# Swapping side chains on a two-helix minibinder for an anti-sigma factor antagonist

The target is an anti-sigma factor antagonist from unclassified Ignavibacteria.

Target sequence: MNFSQEKINGILVEHVHLSRATKDHAEQFKKFLMKDIEENHFDMIVDLSECEFIDSTFISALVTALKAINQKEGSLKIITNHSEVQSVLELTGMVKVFEVHKDVKEAVDSYRP

Starting binder sequence: MSKKKLDEVLDQAEKRFDKFADLVDAAAGDDDDDDDDDDDDSFDFLLADDEAYNKAFIKFMKRFNKALDKMQNQ

A model of the two together, with the target as the first chain:
Amino acid sequence: MNFSQEKINGILVEHVHLSRATKDHAEQFKKFLMKDIEENHFDMIVDLSECEFIDSTFISALVTALKAINQKEGSLKIITNHSEVQSVLELTGMVKVFEVHKDVKEAVDSYRP
Amino acid sequence: MSKKKLDEVLDQAEKRFDKFADLVDAAAGDDDDDDDDDDDDSFDFLLADDEAYNKAFIKFMKRFNKALDKMQNQ
């Protein structure tokens, strides 16, 4: 219940149903992402739009997943629209690493040339 | 950013995250990794406070963020 997924136009969208994305759930989150990659889902959107707070453990899970996906020539995109999450990503340099979108439609549309 | 350059950046990021995690774990053991006192070894209470943990992480990532700026400006 903390995580759900759906496919939109062949792209796997991972919904994170947490207001605070922190160490209490980070290992479970990482396991879900890595399992999807093992099942050959190399184009993925991680939806953090419900998250009002994120810490280093969740960011670490995202980095590990992006590295694995990039080695398979795929992509991992993030959805966030909360200023505190955006601020953490900006101040740590992660906005220079991750492709960030405001909503699911924008993220899905980014897969079409 | 090219896929090769992104892979290198992500490898560096993972190493930085691992180092931060090690520093936090070692705080219970009086780690001396970088003893200069702007940081003053306040890591022990970070395990109990999400906001304090995150502020320490942001500070720790400051050098990494600056290095990314230099790469993008070149």
């Amino acid at each position: 219940m903390n995580f759900s997924q759906e496919k939109i136009n062949g792209i796997l969208v991972e919904h994170v149903h947490l207001s605070r994305a922190t160490k209490d759930h980070a290992e479970q989150f990482k396991k879900f992402l890595m399992k999807d990659i093992e099942e050959n889902h190399f184009d993925m959107i991680v939806d953090l739009s419900e998250c009002e707070f994120i810490d280093s453990t969740f960011i670490s899970a995202l980095v590990t997943a992006l590295k694995a996906i990039n080695q398979k020539e795929g992509s991992l995109k993030i959805i966030t629209n909360h200023s505190e999450v955006q601020s953490v990503l900006e101040l740590t340099g992660m906005v220079k690493v991750f492709e960030v979108h405001k909503d699911v439609k924008e993220a899905v549309d980014s897969y079409r040339p | 950013m090219s896929k090769k350059k992104l892979d290198e950046v992500l490898d560096q990021a993972e190493k930085r995250f691992d180092k931060f995690a090690d520093l936090v774990d070692a705080a219970a053991g009086d780690d001396d990794d970088d003893d200069d006192d702007d940081d003053d070894d306040s890591f022990d209470f970070l395990l109990a406070d999400d906001e304090a943990y995150n502020k320490a992480f942001i500070k720790f990532m400051k050098r990494f963020n600056k290095a990314l700026d230099k790469m993008q400006n070149q």

Structures and binding effects here are all computed estimates, and no experiment has tested them.

## Met61 to Phe with Gln72 to Tyr

What happens when two helix 2 residues of the binder, Met61 and Gln72, become Phe and Tyr together?

Prediction: the pair is about as good a predicted binder as the starting design, which stays the current lead. Phe61 rests on target Thr92, as Met61 does. Tyr72 keeps Gln72's contact with target Lys96 and adds a side-chain hydrogen bond to its backbone. Elsewhere, binder Asn54 loses its hydrogen bond to the backbone of target Ile54, so gains and losses may cancel.

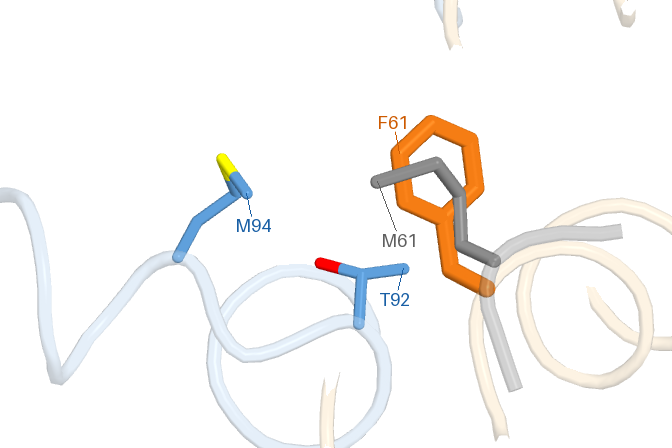
Met61 to Phe, with the old side chain in gray, the new one in orange and target Thr92 and Met94 in blue. Each close-up shows one of several predicted models, with close polar atoms joined by dashes; the text follows the consensus of the predictions, so the two can differ.

## Asp11 to Glu

Does it matter if the acid at position 11, on helix 1, grows by one carbon?

Prediction: no real change in binding, and the current lead stays as it is. Asp11 forms a salt bridge with target Lys67, while Glu11 hardly reaches that lysine in the model. The charge is the same, and this one salt bridge probably contributes little to the predicted affinity.

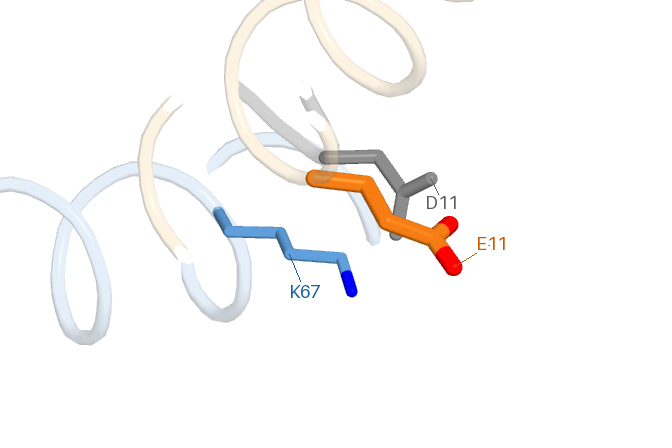
Asp11 to Glu beside target Lys67.

## Asp7 to Glu

The same lengthening can be tried one turn earlier on helix 1. What does Asp7 to Glu do?

Prediction: the swap neither outperforms nor underperforms the current lead in silico, so Asp7 remains. Both side chains hydrogen-bond to target Gln71. With the same charge and the same partner, the two acids look interchangeable here.

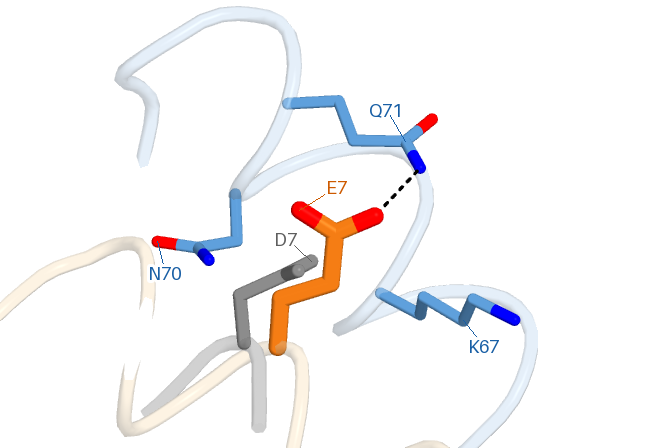
Asp7 to Glu near target Lys67, Asn70 and Gln71.

## Leu10 to Ala with Tyr53 to Phe

What if helix 1 gives up Leu10 for Ala while helix 2 trades Tyr53 for Phe?

Prediction: the double swap is a far poorer predicted binder, and the current lead is kept. Leu10 packs against target Val63, Leu66 and Lys67, whereas Tyr53 only grazes target Ser56. The model gives no dependable placement for the variant, so its new contacts can't be read. Losing greasy bulk at position 10 is a plausible cause, but the pair doesn't separate the two swaps.

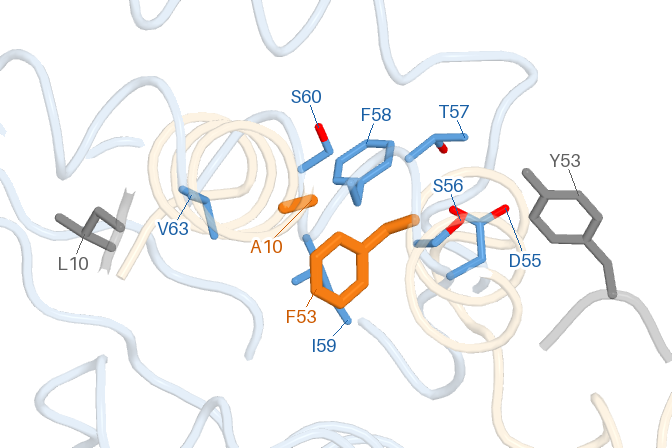
Leu10 to Ala and Tyr53 to Phe, laid onto the earlier design's pose, with target Asp55 to Ser60 and Val63.

## Phe17 to Leu

Phe17 lies on helix 1. Is a smaller, non-aromatic side chain better or worse there?

Prediction: affinity rises by a large margin, and Leu17 is carried forward in the new current lead. Phe17 packs on target Ile59, Ser60, Val63 and Met94. Leu17 keeps Ile59 and Ser60, adds Ser56, and its backbone now hydrogen-bonds to Ser56. Nearby, binder Asp18 gains a hydrogen bond to target Ser60, and Asp25 a salt bridge with target Lys23. The smaller side chain may let helix 1 settle better, though the model can't prove that.

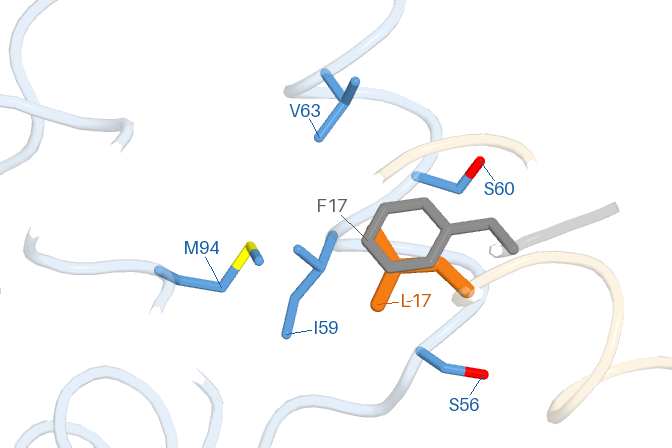
Phe17 to Leu among target Ser56, Ile59, Ser60, Val63 and Met94.

## Asp25 to Ser with Ile58 to Glu

How does the design respond when Asp25 on helix 1 becomes Ser and Ile58 on helix 2 becomes Glu?

Prediction: binding is strongly impaired, and the current lead is unchanged. Asp25 pairs with target Lys23, a salt bridge that Ser can't make. Ile58 packs on target Leu91, where Glu would bring a charge to a greasy neighbor. Either loss could hurt. The variant has no reliable modelled placement, and the blame can't be divided.

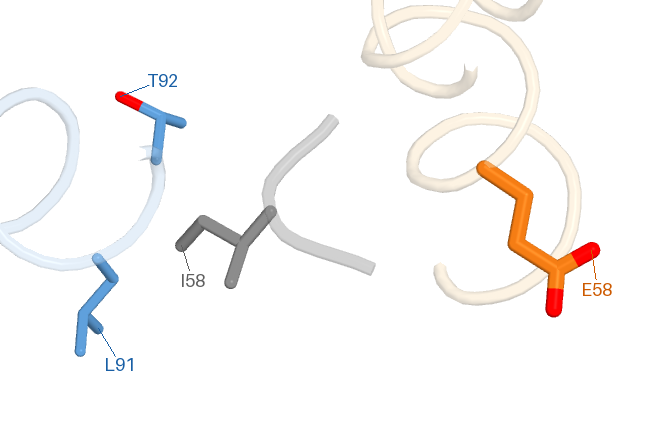
Ile58 to Glu, laid onto the earlier design's pose, near target Leu91 and Thr92.

## Phe57 to Leu

Leu replaces Phe once more, this time at position 57 on helix 2. Does it have the same effect as at position 17?

Prediction: it comes out level with the current lead, which keeps Phe57. Phe57 touches target Ser56, Ile59, Val88 and Thr92, while Leu57 holds on to only Ser56 and Thr92. Binder Leu10 picks up target Val97, which may offset part of the loss. A greasy side chain of either size seems acceptable.

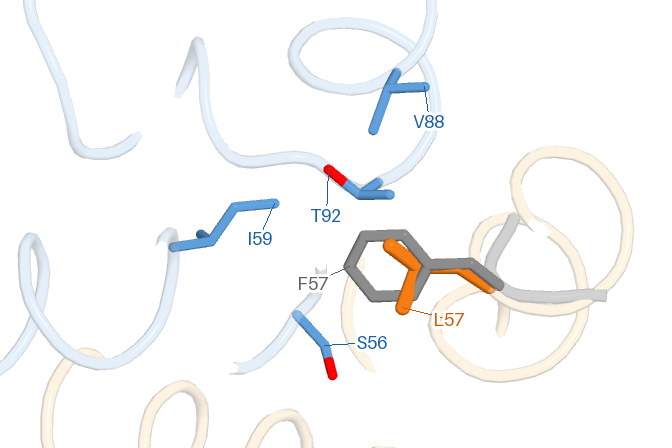
Phe57 to Leu against target Ser56, Ile59, Val88 and Thr92.

## Asn65 to Gln with Leu68 to Trp

Two neighbors near the end of helix 2 grow larger: Asn65 to Gln and Leu68 to Trp. Is there room for them?

Prediction: the pair falls far behind the current lead, which stands. Asn65 hydrogen-bonds through its side chain to target Lys96 and to the backbone of Leu91, and Gln65 has neither bond. Leu68 sits on target Gly93 and Lys96, but Trp68 shifts to Val97. Binder Leu17 also loses its contacts with target Ser56. The added size probably disturbs the fit, though which swap does more harm is unknown.

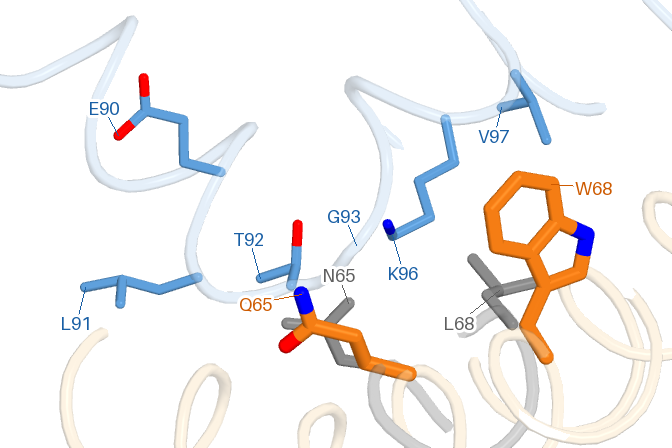
Asn65 to Gln and Leu68 to Trp near target Glu90 to Gly93, Lys96 and Val97.

## Phe20 to Ile

Can a branched aliphatic side chain stand in for the aromatic ring of Phe20 on helix 1?

Prediction: Ile20 makes a much poorer predicted binder, and Phe20 stays in the current lead. Phe20 packs on target Ser56, which Ile20 scarcely meets. Three neighboring interactions go too: the Leu17 backbone bond to Ser56, the Asp18 bond to Ser60 and the Asp25 salt bridge with Lys23. The ring's size may help hold this end of helix 1 in place.

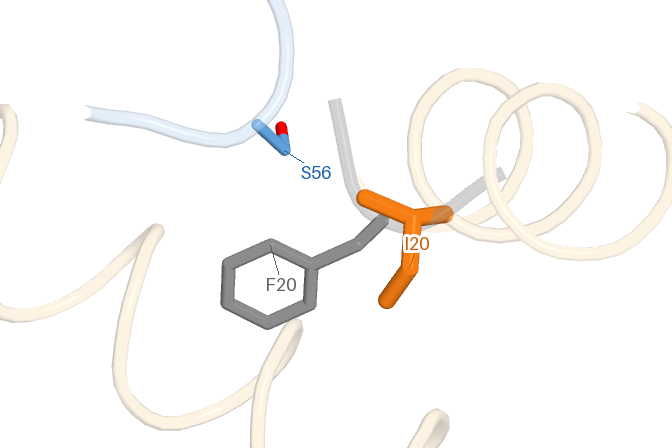
Phe20 to Ile beside target Ser56.

## Lys3 to Arg with Lys5 to Ile

At the start of helix 1, Lys3 becomes Arg and Lys5 becomes Ile. What do the two swaps do together?

Prediction: this pair comes out ahead, by a clear but not huge margin, and both swaps join Leu17 in the new current lead. Lys3 has a salt bridge with target Glu73 and a backbone hydrogen bond to Asn70. Arg3 keeps the backbone bond, and its side chain hydrogen-bonds to Asn70 and to the backbone of Glu73 and Gly74. Residue 5 has no steady target contact before or after. Arg's larger polar group offers a likely reason, but the pair alone can't assign credit.

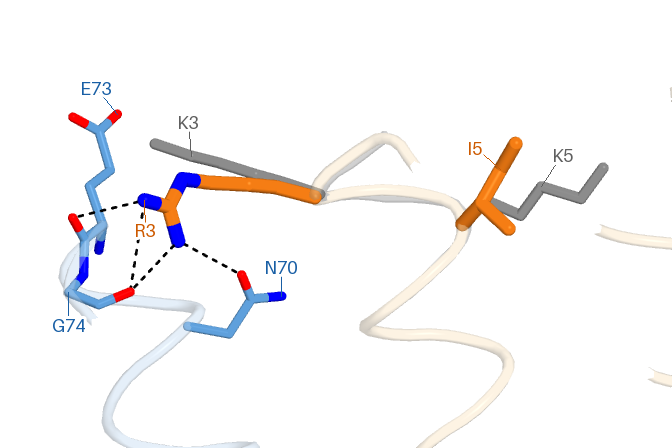
Lys3 to Arg and Lys5 to Ile near target Asn70, Glu73 and Gly74.

## Asp50 to Glu with Met61 to Ala

On helix 2, Asp50 lengthens to Glu while Met61 shrinks to Ala. Where does that leave the design?

Prediction: affinity falls steeply, so the current lead holds. Glu50 keeps the salt bridge with target Arg20 but comes close to Asp55, a like charge. Ala61 still touches target Thr92, with less bulk to offer. On helix 1, the Leu17 and Asp18 hydrogen bonds disappear. From this pair alone, either swap could be responsible.

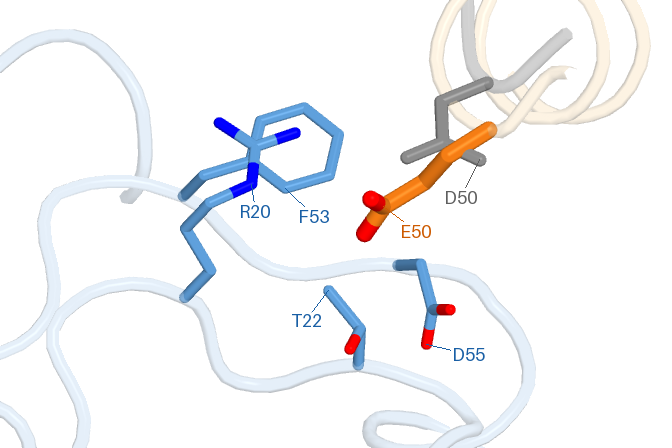
Asp50 to Glu, with the old binder laid onto the new pose, near target Arg20, Thr22, Phe53 and Asp55.

## Asp50 to Glu alone

What does Glu50 do when Met61 is left in place?

Prediction: binding is essentially unchanged, and the current lead keeps Asp50. Both acids form the salt bridge with target Arg20 and pack on Phe53. Since Glu50 is harmless by itself, suspicion for the previous loss moves to Ala61, either alone or in combination with Glu50.

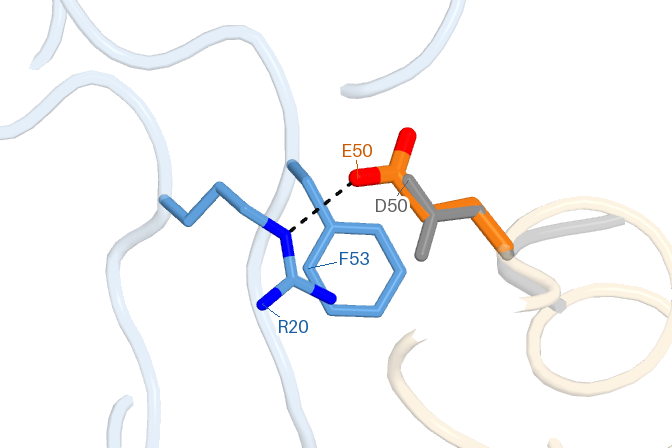
Asp50 to Glu by itself, with target Arg20 and Phe53.

## Ala21 to Gly

Ala21 is a small residue on helix 1. Does removing its methyl group matter?

Prediction: the variant matches the current lead, which is retained. Ala21 only brushes target Ser56 and Thr57, while Gly21 gains a backbone hydrogen bond to Ser56. Glycine also tends to loosen helices, a cost that might cancel the gain.

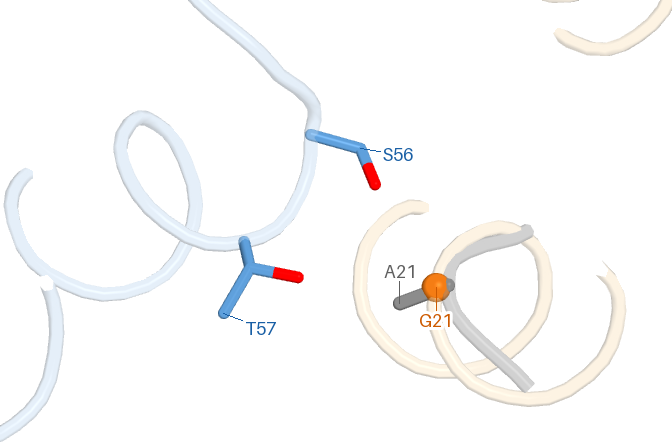
Ala21 to Gly near target Ser56 and Thr57.

## Leu68 to Asn

Leu68 on helix 2 now changes by itself, to a polar side chain. Can Asn do its job?

Prediction: Asn68 underperforms badly in silico, and Leu68 remains in the current lead. Leu68 packs on target Gly93 and Lys96, contacts that all but vanish with Asn68. The neighboring Asn65 also loses its backbone hydrogen bond to Lys96. A smaller greasy surface is the likely reason.

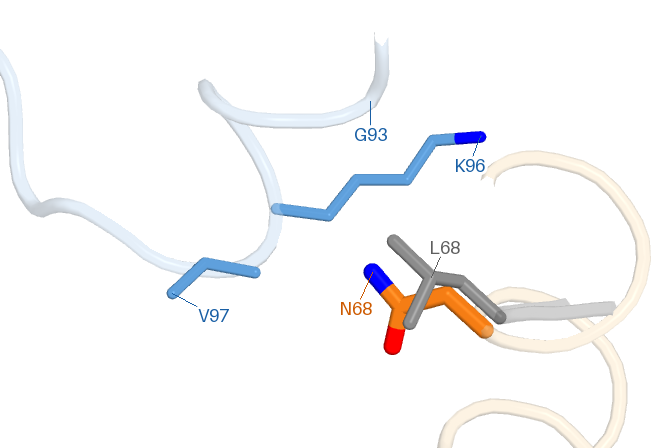
Leu68 to Asn near target Gly93, Lys96 and Val97.

## Asp11 to Glu, on the newer lead

Does the longer acid at position 11 behave differently now that Arg3, Ile5 and Leu17 are present?

Prediction: it again makes no real difference, and Asp11 stays in the current lead. This time Glu11 does form the salt bridge with target Lys67, just as Asp11 does. Two backgrounds give one answer: either acid seems to serve.

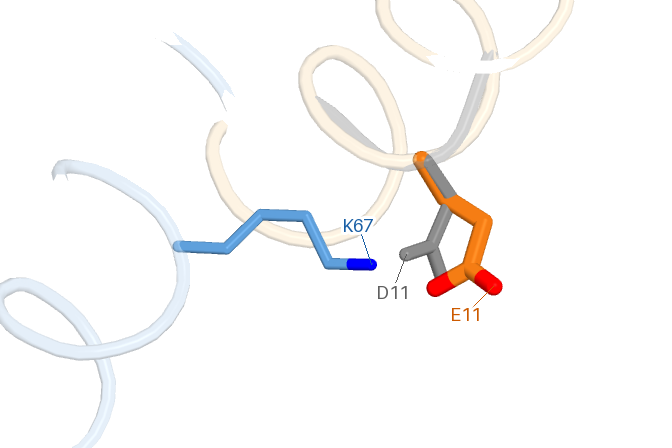
Asp11 to Glu beside target Lys67, in the newer lead.

## Phe20 to Tyr

If position 20 keeps its aromatic ring but gains a hydroxyl group, is anything won or lost?

Prediction: Tyr20 is a poorer predicted binder, though the drop is smaller than with Ile20, and the current lead keeps Phe20. Both rings pack on target Ser56, so the listed contacts don't explain the loss. The extra polar group may simply be unwelcome there.

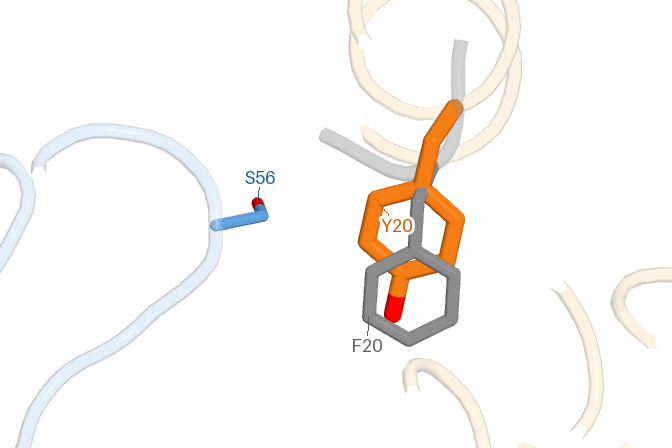
Phe20 to Tyr beside target Ser56.

## Asp18 to Asn

Asp18, on helix 1, can lose its charge while keeping nearly the same shape. Does the charge matter?

Prediction: Asn18 and Asp18 come out even, so the current lead is not replaced. Each side chain hydrogen-bonds to target Ser60. Polarity appears to be enough here, without a negative charge.

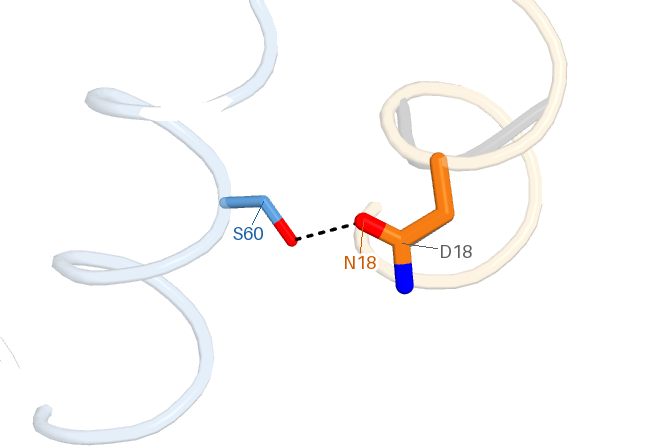
Asp18 to Asn beside target Ser60.

## Leu10 to His with Phe57 to Lys

What if two greasy positions, one on each helix, turn polar at once: Leu10 to His and Phe57 to Lys?

Prediction: binding is severely impaired, and the current lead survives intact. Leu10 packs on target Val63, Leu66 and Lys67, and Phe57 on Ser56, Ile59, Val88 and Thr92. Polar replacements suit such surroundings poorly. The model finds no trustworthy placement for the variant, and the two swaps can't be told apart.

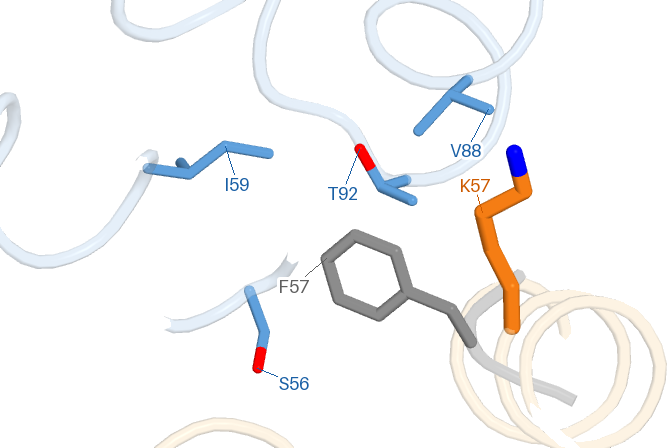
Phe57 to Lys, laid onto the earlier design's pose, near target Ser56, Ile59, Val88 and Thr92.

## Arg3 to Thr

How much does the current lead depend on Arg3, if a short Thr takes its place?

Prediction: the variant comes out clearly behind, and Arg3 stays. Thr3 has no steady contact with the target, so every bond to Asn70, Glu73 and Gly74 is gone. Asn65 on helix 2 also loses its backbone bond to Lys96. Thr is probably too short to replace Arg's reach.

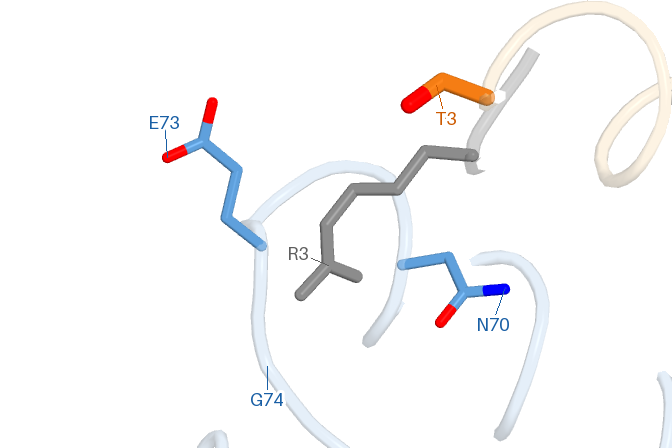
Arg3 to Thr near target Asn70, Glu73 and Gly74.

## The overall lead

The best predicted binder combines Lys3 to Arg, Lys5 to Ile and Phe17 to Leu, and it is predicted to bind far better than the starting design.

Final binder sequence: MSRKILDEVLDQAEKRLDKFADLVDAAAGDDDDDDDDDDDDSFDFLLADDEAYNKAFIKFMKRFNKALDKMQNQ

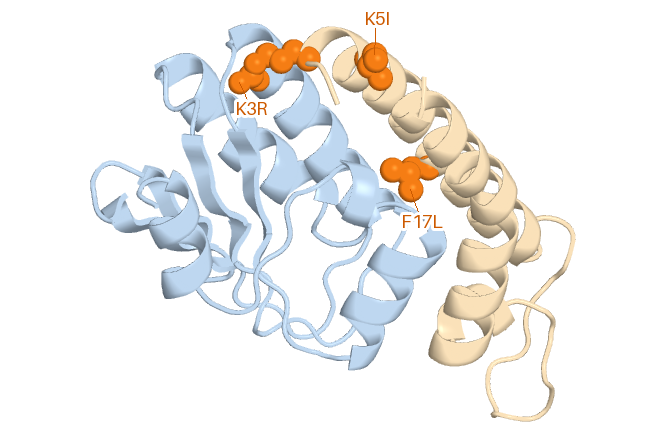
The whole final complex, with the target in pale blue, the binder in pale orange and the side chains that differ from the start as orange spheres.

## What this target wants from a binder

The predictions favor a greasy stripe along both helices. Position 17 prefers Leu to Phe, the clearest single gain. Position 20 wants Phe, since both Ile and Tyr lose ground. Position 68 wants Leu: Asn fails alone, and Trp fails alongside Gln65. Position 57 accepts Phe or Leu, while Lys appears only in a failed pair. Leu10 and Ile58 also look worth keeping, though their replacements were tried only in pairs. At position 61, Met seems safer than Ala, and Phe is tolerated alongside Tyr72.

Around the stripe, polar side chains meet polar partners. Arg3 is favored over Thr for reaching target Asn70, Glu73 and Gly74; its edge over Lys is less certain, because Ile5 arrived with it. An acid of either length serves at positions 7, 11 and 50, and Asp or Asn at 18. Asn65 is best left alone, with the caution that Gln65 was tested only beside Trp68.

What the predictions warn against is putting polar or charged groups into the greasy stripe, trimming its bulk without testing, and assuming that a larger side chain fills a contact better.